# Design review: a minibinder for a Pseudodesulfovibrio family 2 glycosyl transferase

Target sequence: MGENTTTKPQFSVIIPVYDEAANINSTINHVAEVAQSHTVEIIVCDGGPGHETIAAIETPGVITIPSKPGRGIQLNTGAAHASGEILLFLHADTRLPSTAFQDIAHALSGASVAGAFSLAIDSSSIELKIIAWFANLRSRLERLPYGDQAHFVRTAVFRSLGGYAPIPIMEDVAFFKQINRQRLPISILAGKVTTSSRRWDKEGMVHRTLTNWWLRLRYAMGARPEDLVRHYRPHDSEAGQ

Starting binder, 79 residues: DDVERLFLLLAAAYVTLYSAASSSEASRVLRDQLDDFAASITDEDFARFEAILKGRPNDPAVREFIARLAAAKRRRRRQ

Predicted starting complex, target first:
Amino acid sequence: MGENTTTKPQFSVIIPVYDEAANINSTINHVAEVAQSHTVEIIVCDGGPGHETIAAIETPGVITIPSKPGRGIQLNTGAAHASGEILLFLHADTRLPSTAFQDIAHALSGASVAGAFSLAIDSSSIELKIIAWFANLRSRLERLPYGDQAHFVRTAVFRSLGGYAPIPIMEDVAFFKQINRQRLPISILAGKVTTSSRRWDKEGMVHRTLTNWWLRLRYAMGARPEDLVRHYRPHDSEAGQ
Amino acid sequence: DDVERLFLLLAAAYVTLYSAASSSEASRVLRDQLDDFAASITDEDFARFEAILKGRPNDPAVREFIARLAAAKRRRRRQ
């Protein structure tokens, strides 16, 4: 399937997985369909304890890598095997818009060195439309797209920045904070990736997420921490995100 | 009702950020994001928001947000 050439692919799509055997083949097929005439390699990094996700992959030619668990570790492991000029980091439950690779190439043909898509959640629920809207607003105002928005970056820039920080959570935030500190230009595309609604299935999760985001925005705008605590003292918010 | 609580948070957040916007870029981002939201909701969703306003006629954030959202919906129809 095009492996007779030694030509570098344009894109390396890196998909970190943990217990995603049910989704991974659909995601791989979707990426291949969206790729069209673009040369794309797909790298799946499996942090699951038995690496069952990569064992379930049916598509030939996919690069499969067993990895220690941890989103940043898995992303960096995948990037270390990447030969493409552009890295795209995609969650296994997320679908690209049909123009995704064209849009990335266009954004990176200009000044931008990195970016992400806008977020949509695969649901007709108005609650989840509100959460997606907050995510998109937050990412643009802070210039800090989260990893569920599908980060893309020139491979050379990713390597020069040292990749994702080796921290257990929020590696995606840390990466774009570093980009912002260096004043490197980014693009957050109007095109949307669509992610699964599963993360918000827990009762009250949507409200807690939006409340936490609102408090963070008020803090960033100069609200004092004691005002935030007095106004909102949630029993569940102290357990980490 | 969870939808009402989320909408009230949405309205408060948007109106607060819009009034605090100090640059044309921030204002443009906020307007563009409102236009995108308007495109993502149905007429039924919008009617639910209007019903919330009827129950809260003295809430200026709800009133302002619905007015801006309605204007955004009208702009989309011209396109």

The target site is formed mainly by two helical stretches. One presents Ile126, Ile130, Trp133, Phe134, Leu137 and Leu141, bordered by charged Glu127, Lys129 and Arg140. The other presents Val206, His207, Leu210, Trp214 and Met221. The binder's first helix lies across both, while its second and third meet the Ile126 stretch.

All structures and changes in binding here are computed, not measured. Each trial mutates the parent sequence, meaning the best design so far. Mutated positions always belong to the binder.

## 1. Leu10Lys and Ala13Val

Leu10 rests against target Ile130, Trp133 and Phe134, and Ala13 against Phe134 and Trp214. The double variant is predicted to bind far more weakly than the parent sequence. No reliable bound structure emerges. Burying a lysine charge in a hydrophobic patch is a plausible cause, though valine may contribute.

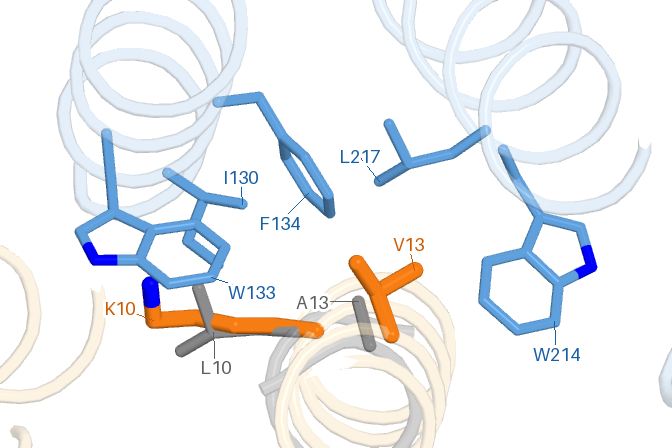
Leu10Lys and Ala13Val near Ile130, Trp133, Phe134 and Trp214, with old side chains gray, new ones orange and target residues blue. These views use one predicted model apiece and draw its polar contacts as dashes; the description keeps to bonds found in a majority of the models.

## 2. Leu34Phe

Leu34, in helix 2, only grazes target Trp133. Once Leu34Phe is introduced, the predicted interaction weakens. The ring makes no more of Trp133, although binder Leu9 and Ala12 gain target Tyr232 and His231. These contacts leave the loss unexplained.

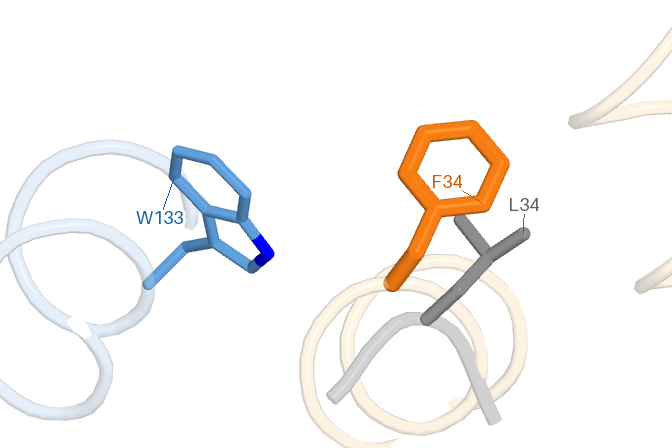
Leu34Phe beside target Trp133.

## 3. Leu10Tyr

Leu10 again starts among target Ile130, Trp133 and Phe134. Against the parent sequence, Leu10Tyr likely loses on computed binding by a wide margin. Tyrosine keeps the first two contacts but drops Phe134, suggesting that a rigid ring with a polar tip fits this patch poorly.

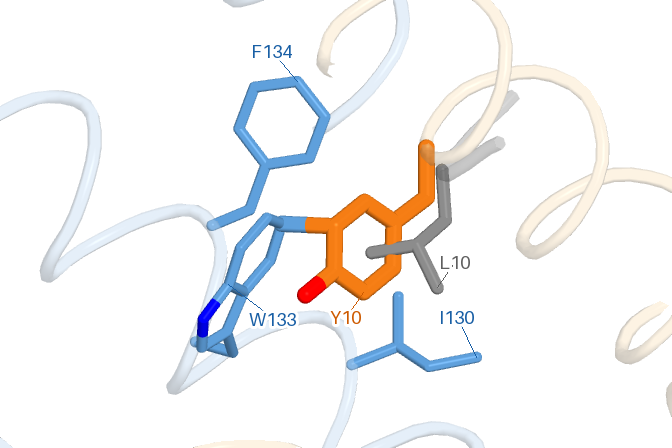
Leu10Tyr with target Ile130, Trp133 and Phe134.

## 4. Arg48Lys and Phe49His

In helix 3, Arg48 brushes target Ile126 and Phe49 sits against it. With both mutations, the complex is expected to be much less stable. Lys48 has no lasting contact, His49 hardly reaches Ile126, and binder Asp45 loses both Ile126 and its salt bridge to Lys129. Binder Phe7 gains Ile126 and Ile130, but Asp2 approaches the like-charged Glu127. Polar histidine may cover Ile126 poorly, though the mutations are not separated.

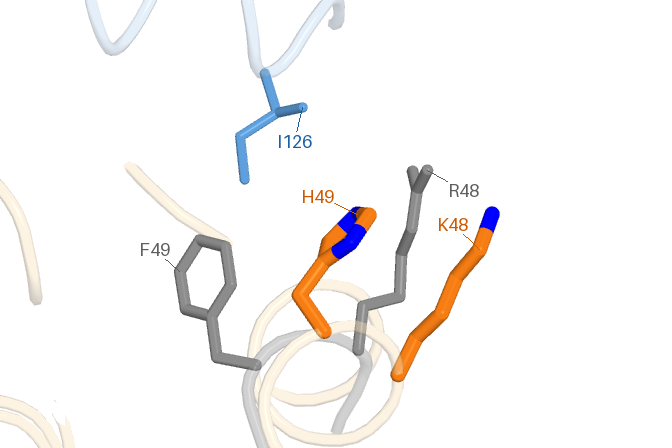
Arg48Lys and Phe49His around target Ile126.

## 5. Phe49Tyr

Phe49 has one target partner, Ile126. The prediction for Phe49Tyr is a far looser binder than the parent sequence. The contact survives, so it cannot explain the drop. The added hydroxyl may be crowded or lack a hydrogen-bond partner.

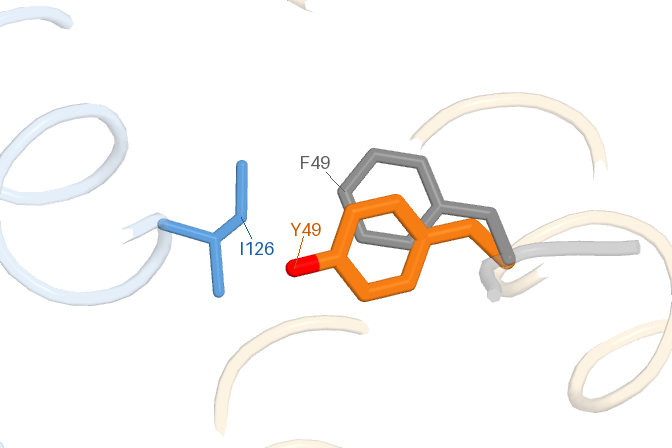
Phe49Tyr next to target Ile126.

## 6. Leu6Ile and Phe37Tyr

Leu6 meets target Glu127, Val206 and Leu210, while Phe37 meets Lys129, Ile130 and Trp133. This variant is predicted to show much weaker binding than the parent sequence. Every one of those contacts remains, and Ile6 adds Ile130 and His207, so more contacts need not help. Burial of the tyrosine hydroxyl or isoleucine's different shape could be responsible.

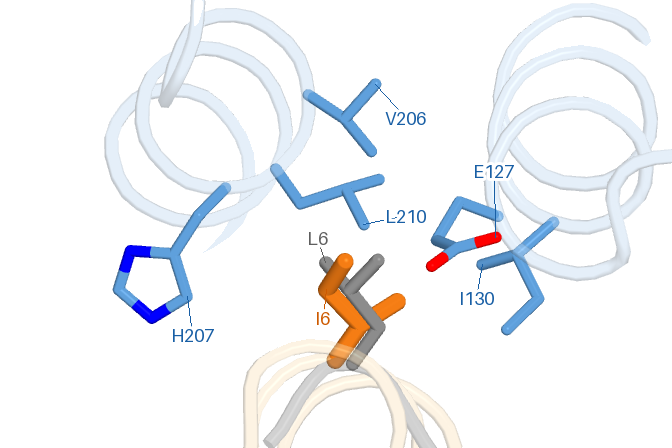
Leu6Ile among target Glu127, Ile130, Val206, His207 and Leu210.

## 7. Arg5Gln and Leu6Val

Arg5 leans on target His207, and Leu6 on Glu127, Val206 and Leu210. Once both mutations are introduced, the modelled interaction stays about the same, and the parent sequence stands. Gln5 hydrogen-bonds to His207, and Val6 reaches the same residues as Ile6 did. Since valine branches like isoleucine, suspicion in trial 6 shifts toward Phe37Tyr, without proof.

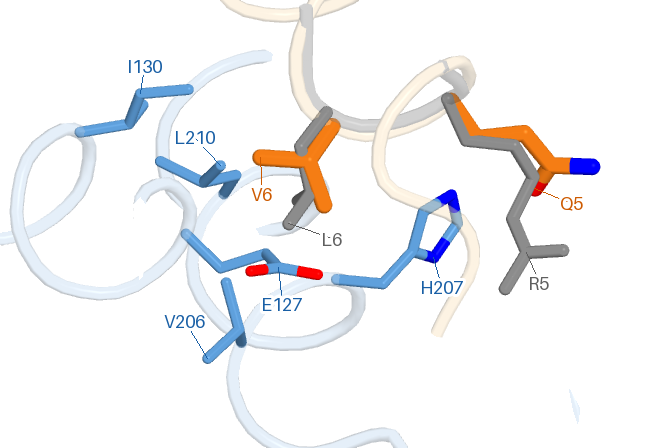
Arg5Gln and Leu6Val with target Glu127, Ile130, Val206, His207 and Leu210.

## 8. Val3Leu and Val29Ile

Val3 touches target Ile126 and Glu127; Val29, in helix 2, touches Arg140 and Leu141. Against the parent sequence, the pair likely wins on predicted binding, and both are carried forward. Leu3 keeps only Ile126, Ile29 keeps both partners, and binder Ile41 joins in at Ile126. Slightly larger aliphatic groups may fill the two ends of the site better, but neither can be credited alone.

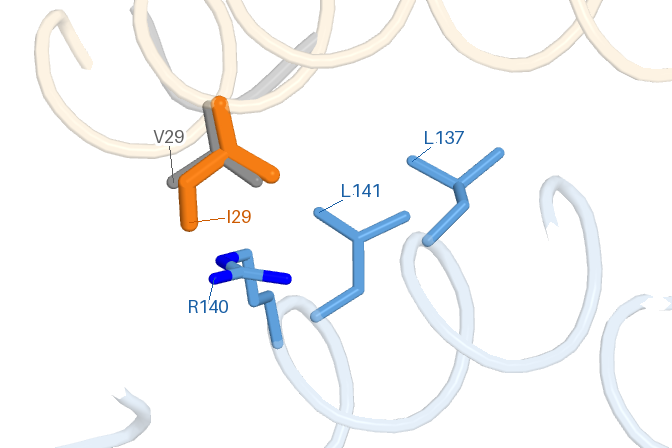
Val29Ile near target Leu137, Arg140 and Leu141.

## 9. Leu10Met

Leu10 occupies the patch made by target Ile130, Trp133 and Phe134. If the binder acquires Leu10Met, the complex is predicted to be more stable, so methionine enters the parent sequence. All three contacts persist. Its flexible, unbranched chain probably conforms to the aromatic rings better than leucine, without lysine's charge or tyrosine's stiff bulk.

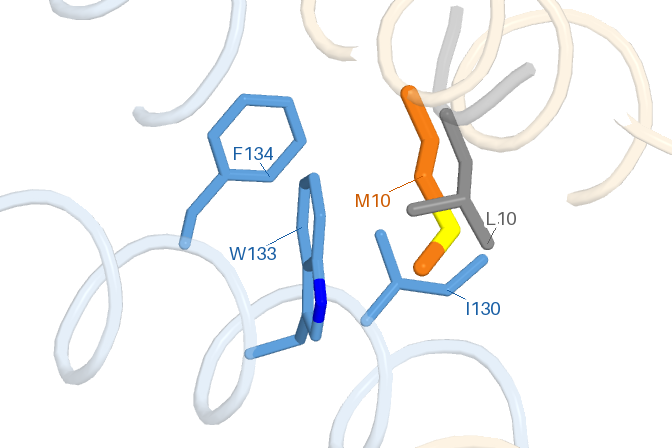
Leu10Met with target Ile130, Trp133 and Phe134.

## 10. Ala13Thr

Ala13 lies against target Phe134 and Trp214. Ala13Thr is modelled as on par with the parent sequence and is not kept. Threonine holds both contacts, while binder Arg5 and Gln33 gain hydrogen bonds to His207 and the Leu137 backbone. There seems to be room for a small branched side chain, but no reward.

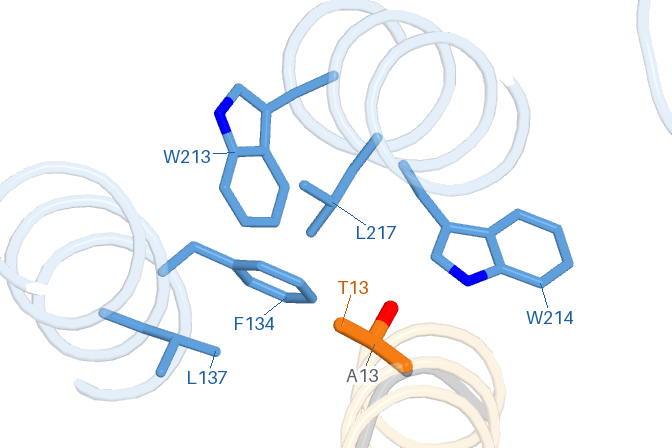
Ala13Thr near target Phe134, Leu137, Trp213, Trp214 and Leu217.

## 11. Asp2Leu and Ala13Thr

Asp2 has no regular target partner, while Ala13 contacts Phe134 and Trp214. This variant is expected to bind about as well as the parent sequence, which is retained. The binder shifts: Leu2 reaches Glu127, Thr13 trades Trp214 for Trp213 and Leu217, and binder Thr16 also leaves Trp214. Gains and losses may cancel.

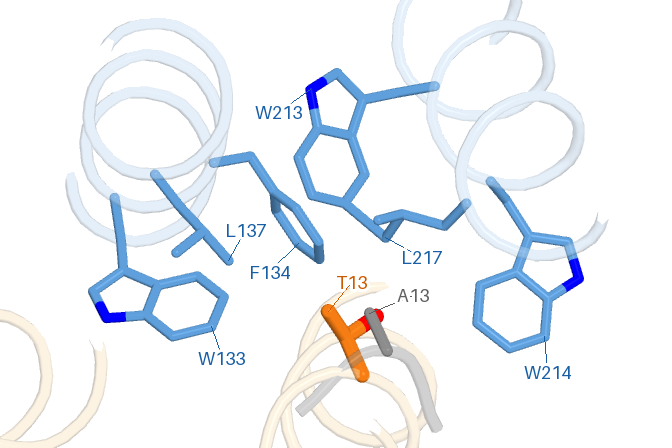
Ala13Thr near target Trp133, Phe134, Leu137, Trp213, Trp214 and Leu217.

## 12. Ser19Arg and Phe49Leu

Ser19 makes no consistent target contact, and Phe49 covers Ile126. With both mutations introduced, the computed interaction is essentially unaltered, and neither is adopted. Arg19 stays unengaged, Leu49 keeps Ile126, and binder Arg48 gains a salt bridge to Glu127. Considering histidine and tyrosine earlier, position 49 seems to need nonpolar character more than a ring.

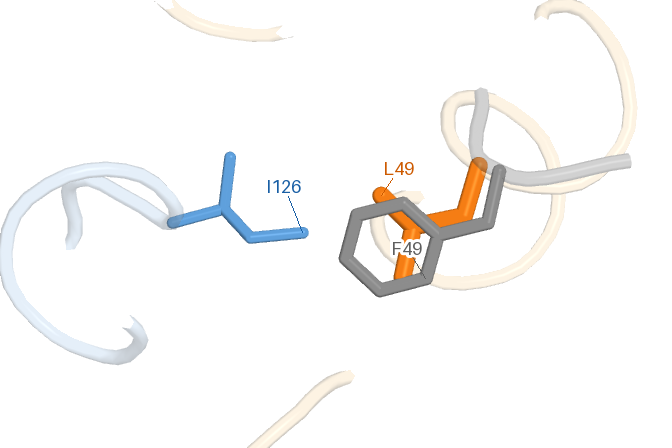
Phe49Leu against target Ile126.

## 13. Ala26Val

Ala26, in helix 2, just skims target Leu141. Against the parent sequence, Ala26Val likely ties on modelled binding and is left behind. Valine makes fuller contact with Leu141, but perhaps buries too little at this edge to matter.

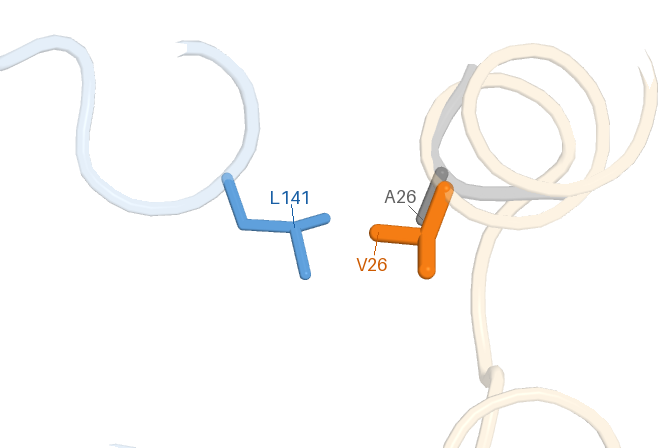
Ala26Val beside target Leu141.

## 14. Gln33Glu and Ala47Glu

Gln33 has a backbone hydrogen bond with target Trp133 and lies along Asn136, Leu137 and Arg140; Ala47 has no steady partner. With both glutamates, the complex is expected to be about as stable as before, so the parent sequence stays. Glu33 preserves those contacts and adds a salt bridge to Arg140, while Glu47 remains free. The cost of stripping water from the charges may offset their attraction.

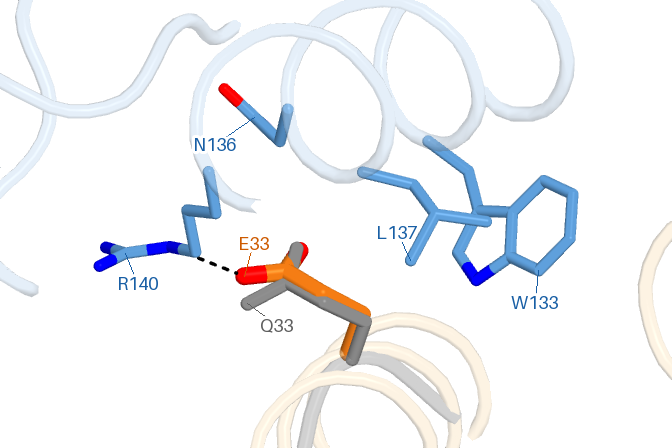
Gln33Glu with target Trp133, Asn136, Leu137 and Arg140.

## 15. Asp32Glu

Asp32, in helix 2, does not regularly reach the target. The prediction for Asp32Glu is binding comparable to the parent sequence, and it is not carried forward. The longer side chain forms a salt bridge with target Arg140. Again, pairing with this arginine appears to offer little.

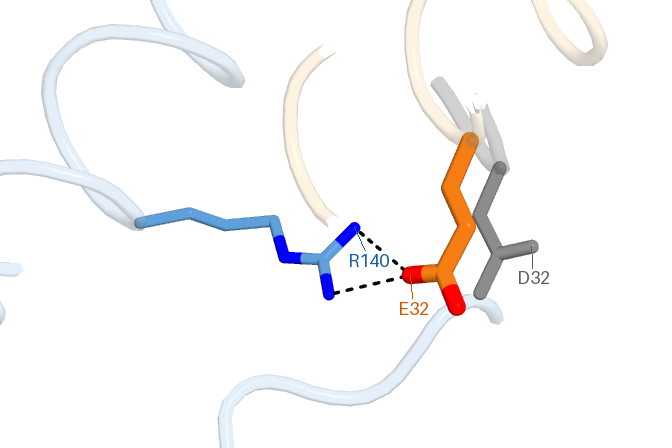
Asp32Glu and target Arg140.

## 16. Met10Tyr and Gln33Tyr

Met10 contacts target Ile130, Trp133 and Phe134, while Gln33 engages Trp133, Asn136, Leu137 and Arg140. The variant is expected to bind far more weakly than the parent sequence. Tyr33 adds a hydrogen bond to Arg140, but the binder moves and Tyr10 abandons Ile130 and Trp133 for Trp213, Trp214 and Leu217. Binder Tyr14, Thr16 and Phe37 each lose a contact. Trial 3 makes Tyr10 the likelier cause.

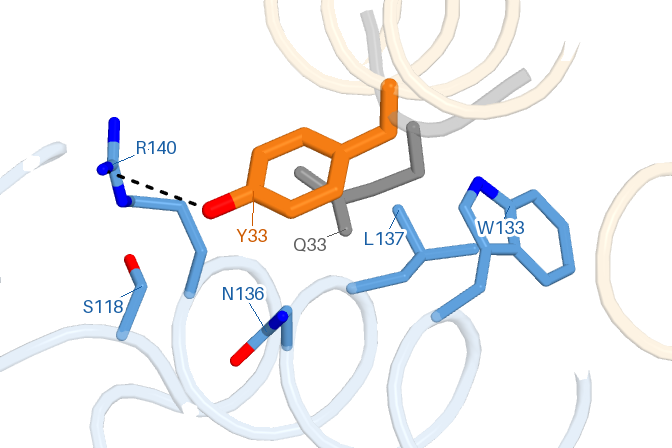
Gln33Tyr near target Trp133, Asn136, Leu137 and Arg140.

## 17. Ala13Thr and Glu44Asp

Ala13 touches target Phe134 and Trp214, whereas Glu44 has no stable contact. Once both mutations are introduced, the predicted interaction is largely unchanged, and the parent sequence remains. Asp44 stays unengaged, and Thr13 and binder Thr16 both lose Trp214. New contacts, including binder Leu9 with Phe134 and Arg48 with Glu127, may compensate.

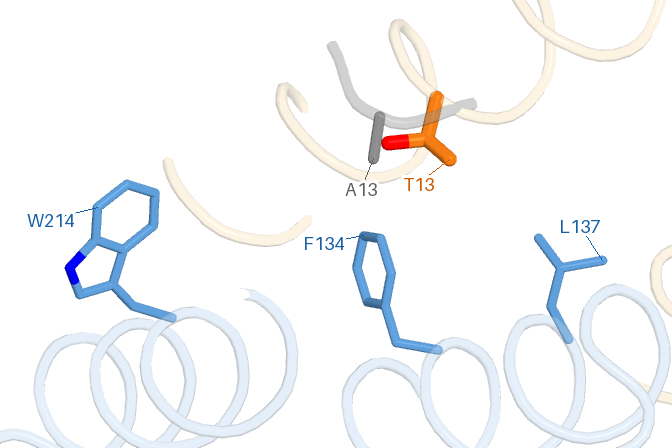
Ala13Thr near target Phe134, Leu137 and Trp214.

## 18. Asp2Leu

Asp2, at the start of helix 1, has no persistent target partner. Against the parent sequence, Asp2Leu likely ties on computed binding and is not kept. Leucine reaches target Glu127 and Glu203, but these acidic residues probably offer it little hydrophobic surface.

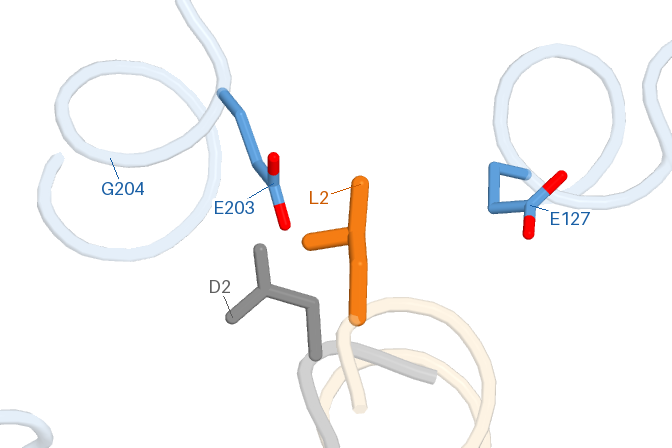
Asp2Leu near target Glu127, Glu203 and Gly204.

## The resulting design and what the target wants

The best design comes from trial 9 and carries Val3Leu, Leu10Met and Val29Ile. It is predicted to bind better than the start, with a confidently modelled interface.

Final sequence: DDLERLFLLMAAAYVTLYSAASSSEASRILRDQLDDFAASITDEDFARFEAILKGRPNDPAVREFIARLAAAKRRRRRQ

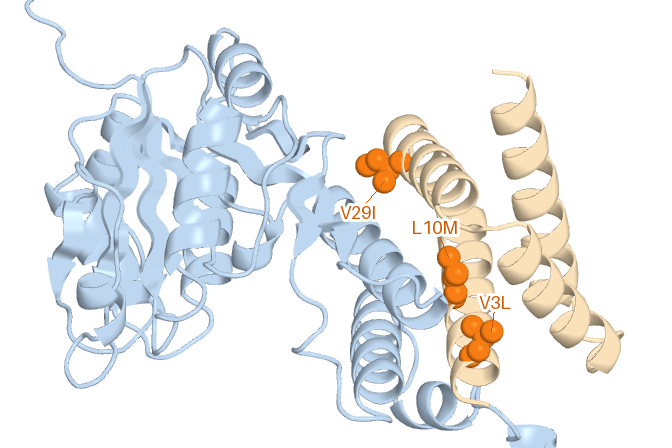
The final complex, with the target pale blue, the binder pale orange and side chains that differ from the start as orange spheres.

The predictions favor closely fitting nonpolar side chains. Binder position 10 prefers flexible methionine against target Ile130, Trp133 and Phe134, with Phe37 and Tyr14 also meeting Trp133. Target Ile126 is best surrounded by hydrophobic residues: Leu3, Phe37, Ile41 and phenylalanine or apparently leucine at 49. Ile29, favored together with Leu3, covers target Arg140 and Leu141. Binder Leu6, Leu9 and a small residue at 13 bridge to the stretch bearing Leu210 and Trp214.

Binder Asp36 and Asp45 pair with target Lys192 and Lys129, though neither position is varied. Extra salt bridges to Arg140 and added bulk at 2 or 26 bring no predicted gain. The predictions argue against tyrosine at 10 or 49 and phenylalanine at 34. Lysine at 10, histidine at 49 and tyrosine at 37 are also suspect, although each appears only alongside another mutation.